Fitting a helical minibinder to an ArsR family regulator

This site asks a binder to do two chemical jobs at once: cover aromatic and aliphatic side chains, and satisfy the histidines and charged groups lying among them. Burying the first kind is generally favorable, while burying the second without a partner is costly. The target is an ArsR family transcriptional regulator from Archaeoglobi, and the binder has 94 residues. Every structure and every effect on binding here is computed, not measured.

The target sequence: MSKWEEFSHSIDSSREYHERYHRALNNPKRREILKLLASGLSEDEIIRKLGLSRAEFDYHIQILIQGFCLERKDGRLVLTKEGNIINYL

The starting binder: SDEYFPILIFLKSSLYMVKDPKAKKVYEKVFEKVFDLLQVAEKVNVTEEELEVIKEIVKTFFNLMNQEELDEKKVEELKKMIEDLKKKLEEKLQ

The two are predicted to dock like this:
């Protein structure tokens, strides 16, 4: 079975998975945060650039993590494969 | 390569959230066309110009699915963009 055939069979993930992923990316601020993270800006640089409080930033980060776009590795935010969709938005 | 899978997953997620059954049926057909396009794109060398068309297709489809009402004219324009690019990429397979 090819990679594409396996993917075709698996694309019908649960409704919950799709709701989380859509929610994460269906917000202009979260898309901008992902773009800036992908460009290499630090959390503090992003907060300052976007005029966010720390609480607002953390709120968005949690939604992006719950939506599979980000993870923390050794305290650092890292884009996942799912988060790399930002290169197309 | 699995570069295009996140695109398909994202668009499928957006499609899941479409509430209007009529619009959802229309967008399901557009999704099938995007799926077929990206299946071809994975098999060929995609230029930067062609990649920019893919990005425009993804952005346009996402924005259409987020509109309250179905814009049939833009849907037909999007279908044409998808089919035109697919034909161009298929020529690379010959």
């Amino acid at each position: 079975m090819s990679k594409w055939e396996e993917f075709s069979h698996s694309i019908d993930s649960s409704r919950e998975y799709h709701e989380r992923y859509h929610r994460a990316l269906n917000n202009p601020k979260r898309r901008e945060i992902l773009k800036l993270l992908a460009s290499g800006l630090s959390e503090d640089e992003i907060i300052r650039k976007l005029g966010l409080s720390r609480a607002e930033f953390d709120y968005h980060i949690q939604i992006l993590i719950q939506g599979f776009c980000l993870e923390r590795k050794d305290g650092r935010l890292v884009l996942t494969k799912e988060g790399n969709i930002i290169n197309y938005l | 390569s699995d570069e295009y899978f996140p695109i398909l997953i994202f668009l499928k997620s957006s499609l899941y959230m479409v509430k209007d059954p009529k619009a959802k049926k229309v967008y399901e057909k557009v999704f099938e066309k995007v799926f077929d396009l990206l299946q071809v794109a994975e098999k060929v060398n995609v230029t930067e110009e062609e990649l920019e068309v893919i990005k425009e297709i993804v952005k346009t489809f996402f924005n259409l699915m987020n509109q309250e009402e179905l814009d049939e004219k833009k849907v037909e324009e999007l279908k044409k963009m998808i089919e035109d690019l697919k034909k161009k990429l298929e020529e690379k397979l010959q």

At the start, binder helix 1 makes most of the contacts, helix 2 lies by target W4, and helix 3 meets target Y88 and L89. Each trial is compared with the parent sequence, meaning the best design so far.

Trial 1. Introducing Y4L into the binder keeps its predicted affinity about level. Tyrosine at this helix 1 position only grazes target Y88, as does leucine, so the ring seems to contribute little. The swap is not kept.

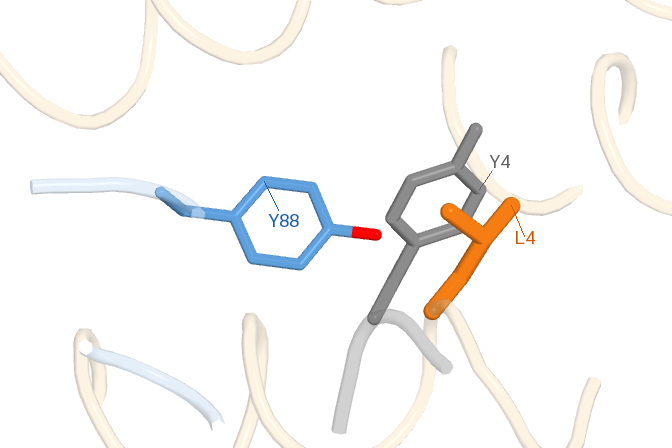
Y4L beside target Y88, with the old side chain in gray, the new one in orange and target residues in blue. In every panel, a dashed line is a polar contact in that particular model; some don't hold up in repeat predictions, and the text doesn't count them.

Trial 2. The variant with D2G, F31L, K59W and F62I is predicted to bind about as tightly as the parent sequence. Binder G2 gives up a salt bridge to target K81, and I62 has no lasting contact. In exchange, binder L31 meets target W4, and W59 reaches target R31 as well as L89. Gains and losses may cancel, and the parent sequence stands.

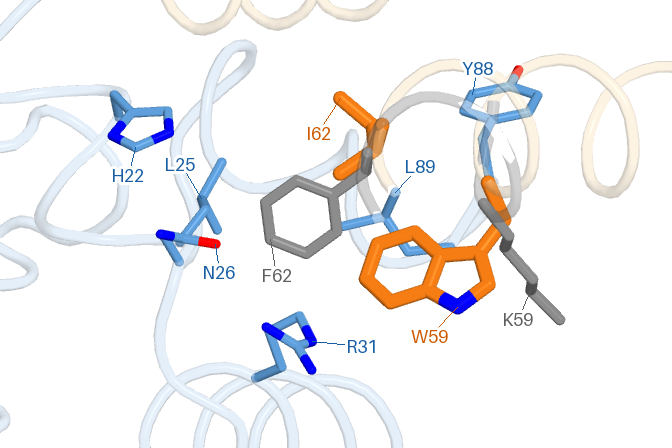
K59W and F62I near target L25, N26, R31 and L89.

Trial 3. What P6D, S13H, Y16E and K59F do together is reduce predicted binding. In the parent sequence, S13 hydrogen-bonds to target H18, while P6 rests on target K81, Y16 on target R15 and H18, and K59 on target L89. The variant cannot be placed reliably on the target, so its contacts are unknown. Histidine may crowd the serine's space, but no single swap can be blamed, and all are dropped.

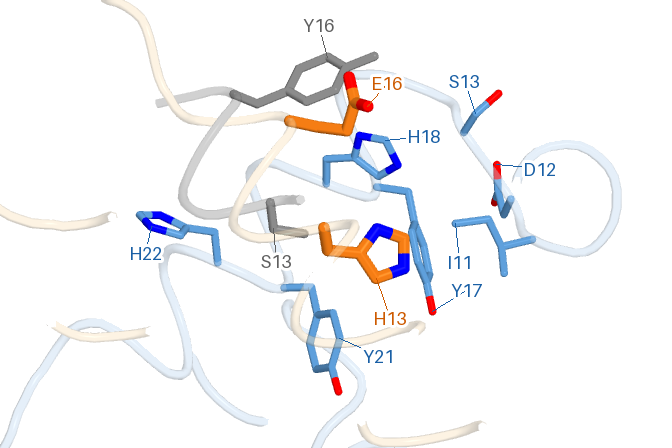
Binder swaps S13H and Y16E near target Y17, H18, Y21 and H22.

Trial 4. Modeling suggests that, with F62I alone, the binder retains its affinity. On helix 3, phenylalanine skims target L25, N26 and R31, whereas isoleucine skims target L89. One marginal contact replaces another, and the parent sequence stays.

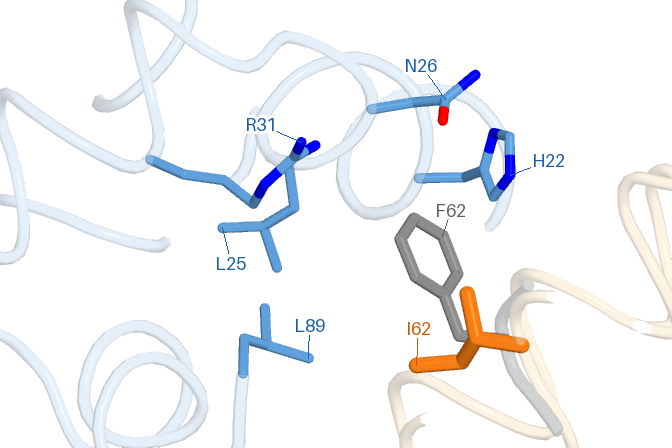
F62I among target L25, N26, R31 and L89.

Trial 5. Introducing F10L leaves predicted affinity much the same. Leucine on helix 1 nestles against target Y21, L25, I85 and L89, just as phenylalanine does. This patch appears to need hydrophobic bulk more than an aromatic ring. The binder keeps F10.

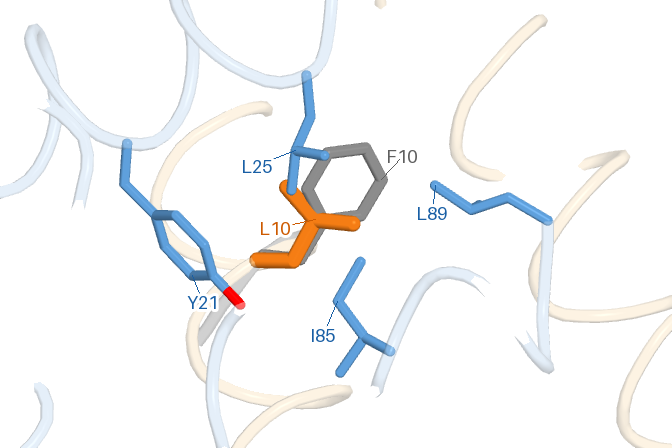
F10L with target Y21, L25, I85 and L89.

Trial 6. The V58R variant is predicted to bind less tightly than the parent sequence. The helix 3 valine lies at the fringe of target Y88 and L89, and with arginine no dependable arrangement of the complex emerges. A long, charged side chain plausibly fits poorly beside this hydrophobic patch. The swap is discarded.

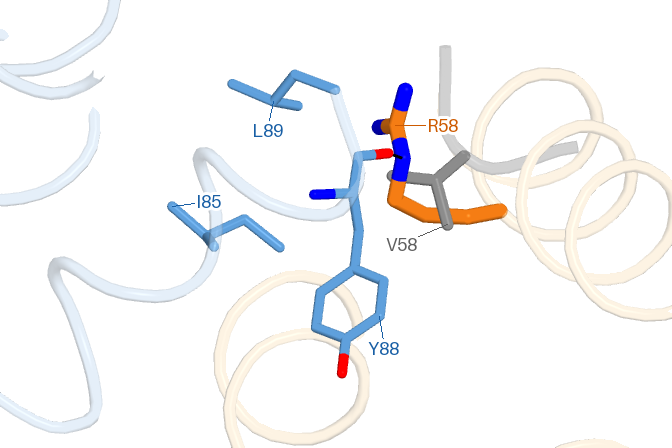
V58R near target I85, Y88 and L89.

Trial 7. What P6W, S13L, S14Y and F31W do as a set is weaken predicted binding. Each enlarges a side chain, and leucine lacks the hydroxyl through which binder S13 bonds to target H18. Crowding or the missing bond could be responsible, but the modeled complex is too uncertain to tell. None is carried forward.

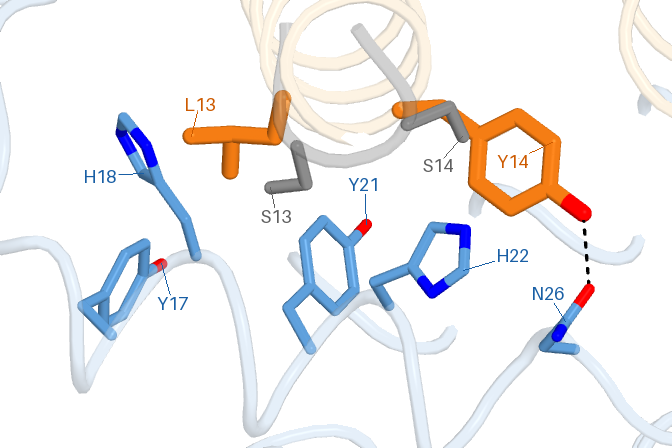
S13L and S14Y near target H18, Y21, H22 and N26.

Trial 8. Modeling suggests that, upon S14E, the binder gains affinity. Serine on helix 1 hardly reaches target H22, while the longer glutamate lies against that histidine and hydrogen-bonds to it. A carboxylate is a good acceptor for an imidazole NH, which likely explains the gain despite a few contacts lost elsewhere. S14E enters the parent sequence.

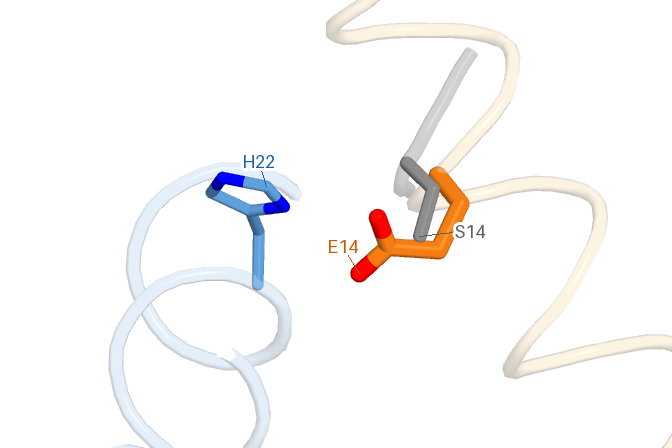
S14E beside target H22.

Trial 9. Introducing I7V preserves predicted affinity. Valine is one carbon smaller but still sits against target I85 and Y88, and binder I54 and V58 also settle onto that tyrosine. Either branched side chain seems adequate at this helix 1 position. The parent sequence is unchanged.

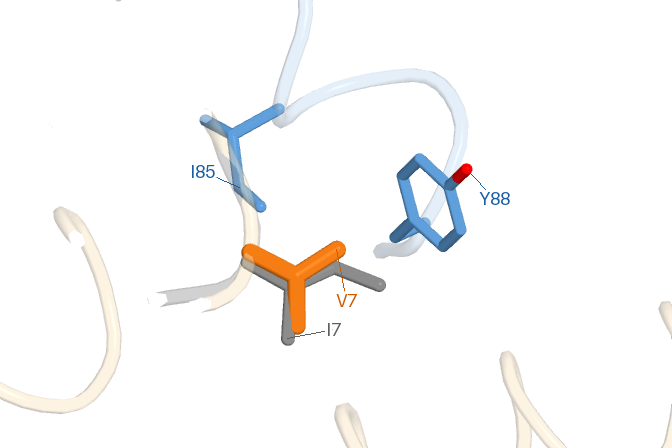
I7V with target I85 and Y88.

Trial 10. The K55E variant is expected to bind more weakly than the parent sequence. Both side chains lean from helix 3 onto target Y88, so the local contacts do not explain the drop. The charge is reversed, and farther away binder F5 loses touch with target K81. Lysine stays.

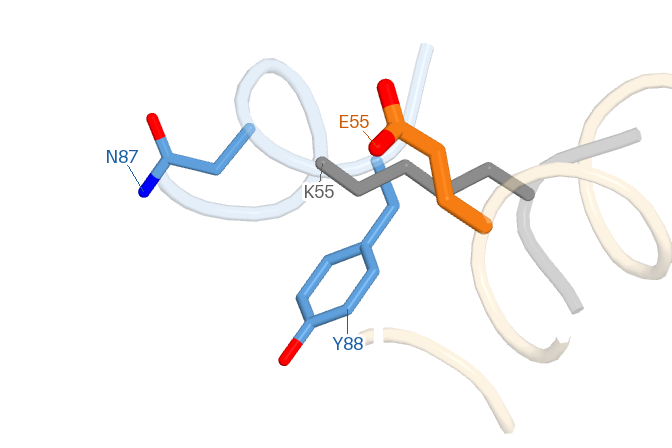
K55E beside target N87 and Y88.

Trial 11. What K55T does is leave predicted binding about where it was. Threonine also rests on target Y88, now joined by binder V58, so a positive charge seems unnecessary here. Binder F5 again leaves target K81, which makes that loss a poor explanation for the glutamate result. The swap is not adopted.

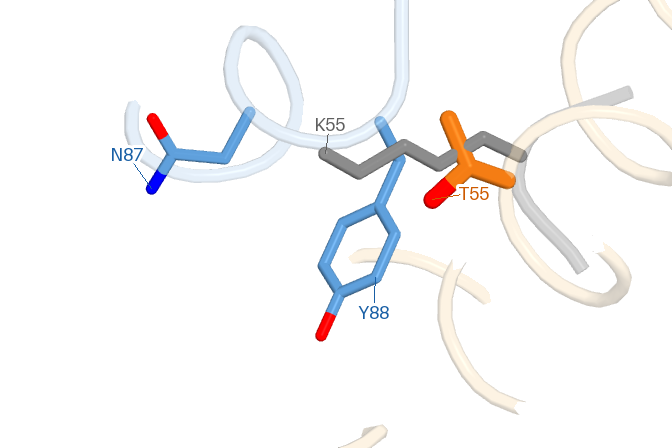
K55T beside target N87 and Y88.

Trial 12. Modeling suggests that, upon I9Y, the binder loses affinity. Isoleucine on helix 1 contacts target Y17 and Y21. Tyrosine keeps target Y17, adds F7 and hydrogen-bonds to S10, but lets go of Y21. A compact aliphatic fit may be worth more here than an extra hydrogen bond. The binder keeps I9.

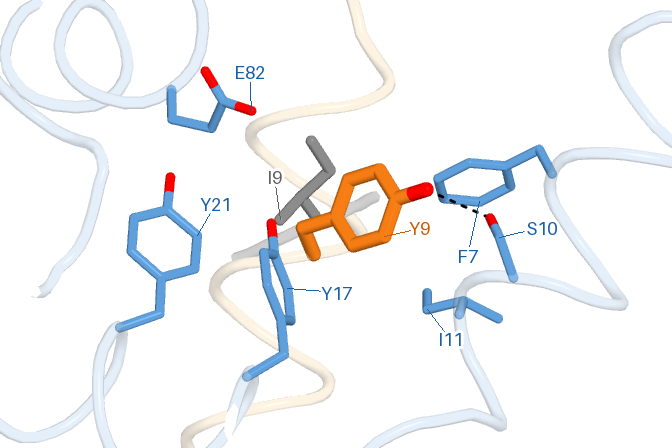
I9Y among target F7, S10, Y17 and Y21.

Trial 13. Introducing K55N lowers predicted affinity. Asparagine still touches target Y88, so again the contacts offer no explanation. Perhaps lysine's long methylene chain and threonine's methyl give the ring a better nonpolar surface than glutamate or asparagine can. The swap is set aside.

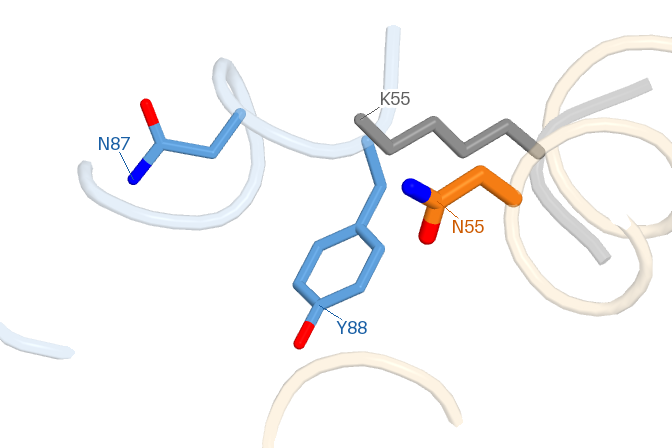
K55N beside target N87 and Y88.

Trial 14. The variant with I7V, K12V, F35W and E42I is predicted to bind more tightly than the parent sequence. On helix 1, V7 keeps target I85 and Y88, while position 12 shifts from target I11 to F7 and S8. On helix 2, position 35 moves from target W4 to K3 and F7, and position 42 has no stable contact before or after. Binder E28 also gains a hydrogen bond to target W4, and binder D36 a salt bridge to target K3.

Since I7V alone is neutral, the gain probably involves the other swaps and a refitting around the target's N-terminal end, where valine and tryptophan suit the nonpolar ring of target F7. Their shares cannot be separated. All four enter the parent sequence.

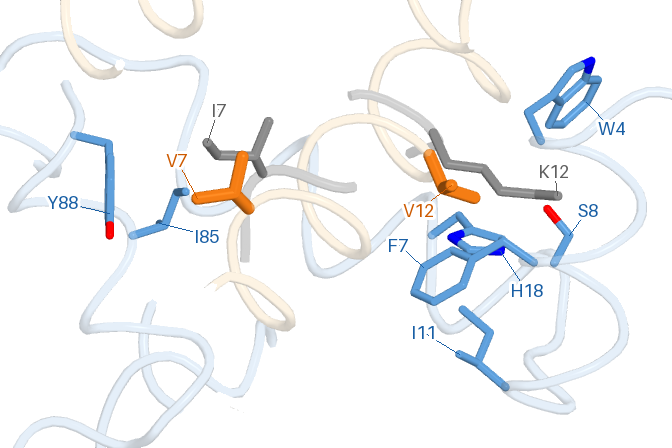
K12V and I7V with target F7, S8, I11, I85 and Y88.

Trial 15. What F10M, E28K, E32V and I54L do together is cut predicted binding sharply. Binder M10 holds target Y21 and I85 but loses L25 and L89. Binder K28 still lies against target W4 but cannot accept its hydrogen bond. Binder V32 only brushes target K3, which glutamate had rested on, and L54 parts from target Y88. The hydrogen bond from binder N66 to target N26 also disappears. The damage may be cumulative, and the set is dropped.

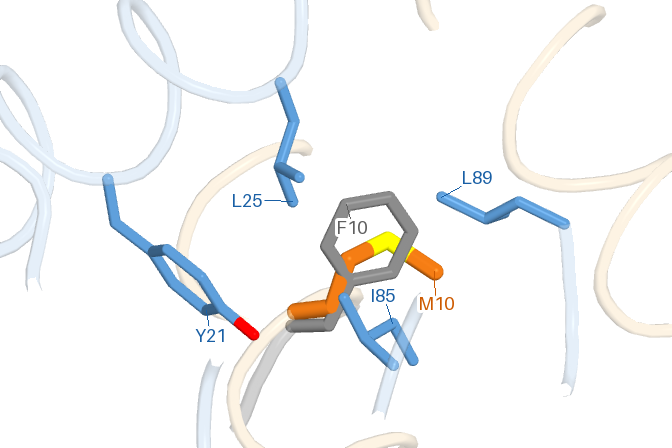
F10M with target Y21, L25, I85 and L89.

Trial 16. Modeling suggests that, upon P6Y, the binder gains a great deal of affinity. Proline in the parent sequence makes only glancing contact with target Y21, K81 and I85. Tyrosine lies against target K81 and E82, and binder E3 gains a hydrogen bond to target Y88, although binder I9 leaves target Y21 and I54 leaves target Y88. The ring probably covers the carbon stems of the two charged residues, and removing proline may also steady helix 1. The swap is kept.

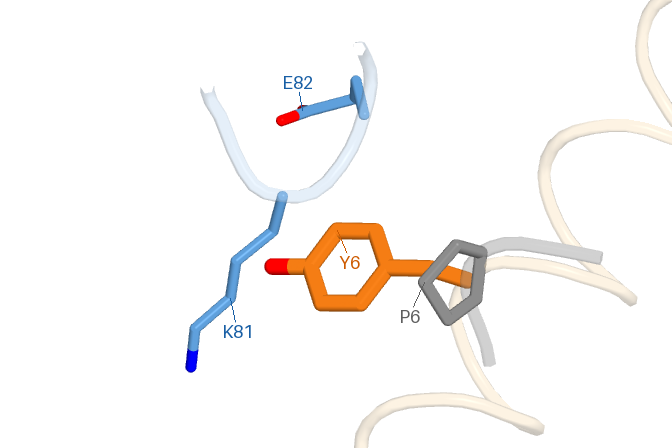
P6Y beside target K81 and E82.

The best design overall carries P6Y, I7V, K12V, S14E, F35W and E42I. It is predicted to bind far better than the starting binder, and its interface is modeled with confidence.

Its sequence: SDEYFYVLIFLVSELYMVKDPKAKKVYEKVFEKVWDLLQVAIKVNVTEEELEVIKEIVKTFFNLMNQEELDEKKVEELKKMIEDLKKKLEEKLQ

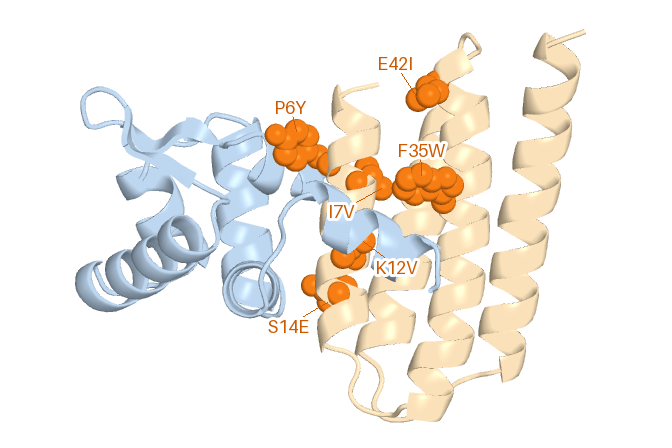
The whole final complex, with the target in pale blue, the binder in pale orange and side chains that differ from the start as orange spheres.

For this target, the predictions favor an interface carried by binder helix 1. They favor tyrosine at position 6 against target K81 and E82, branched aliphatic residues at 7 and 9, and phenylalanine or leucine at 10 to span target Y21, L25, I85 and L89. The target's histidines take polar partners, with binder S13 bonding to H18 and binder E14 to H22. Around target K3, W4 and F7, the favored design offers nonpolar V12 and W35 with acidic E28 and D36, though these are supported only as a group. On helix 3, lysine or threonine at 55 suits target Y88.

The predictions argue against tyrosine at binder position 9, arginine at 58, and glutamate or asparagine at 55. Less certainly, because the swaps come in sets, they also argue against enlarging binder S13 or giving up the acceptor at 28 that pairs with target W4.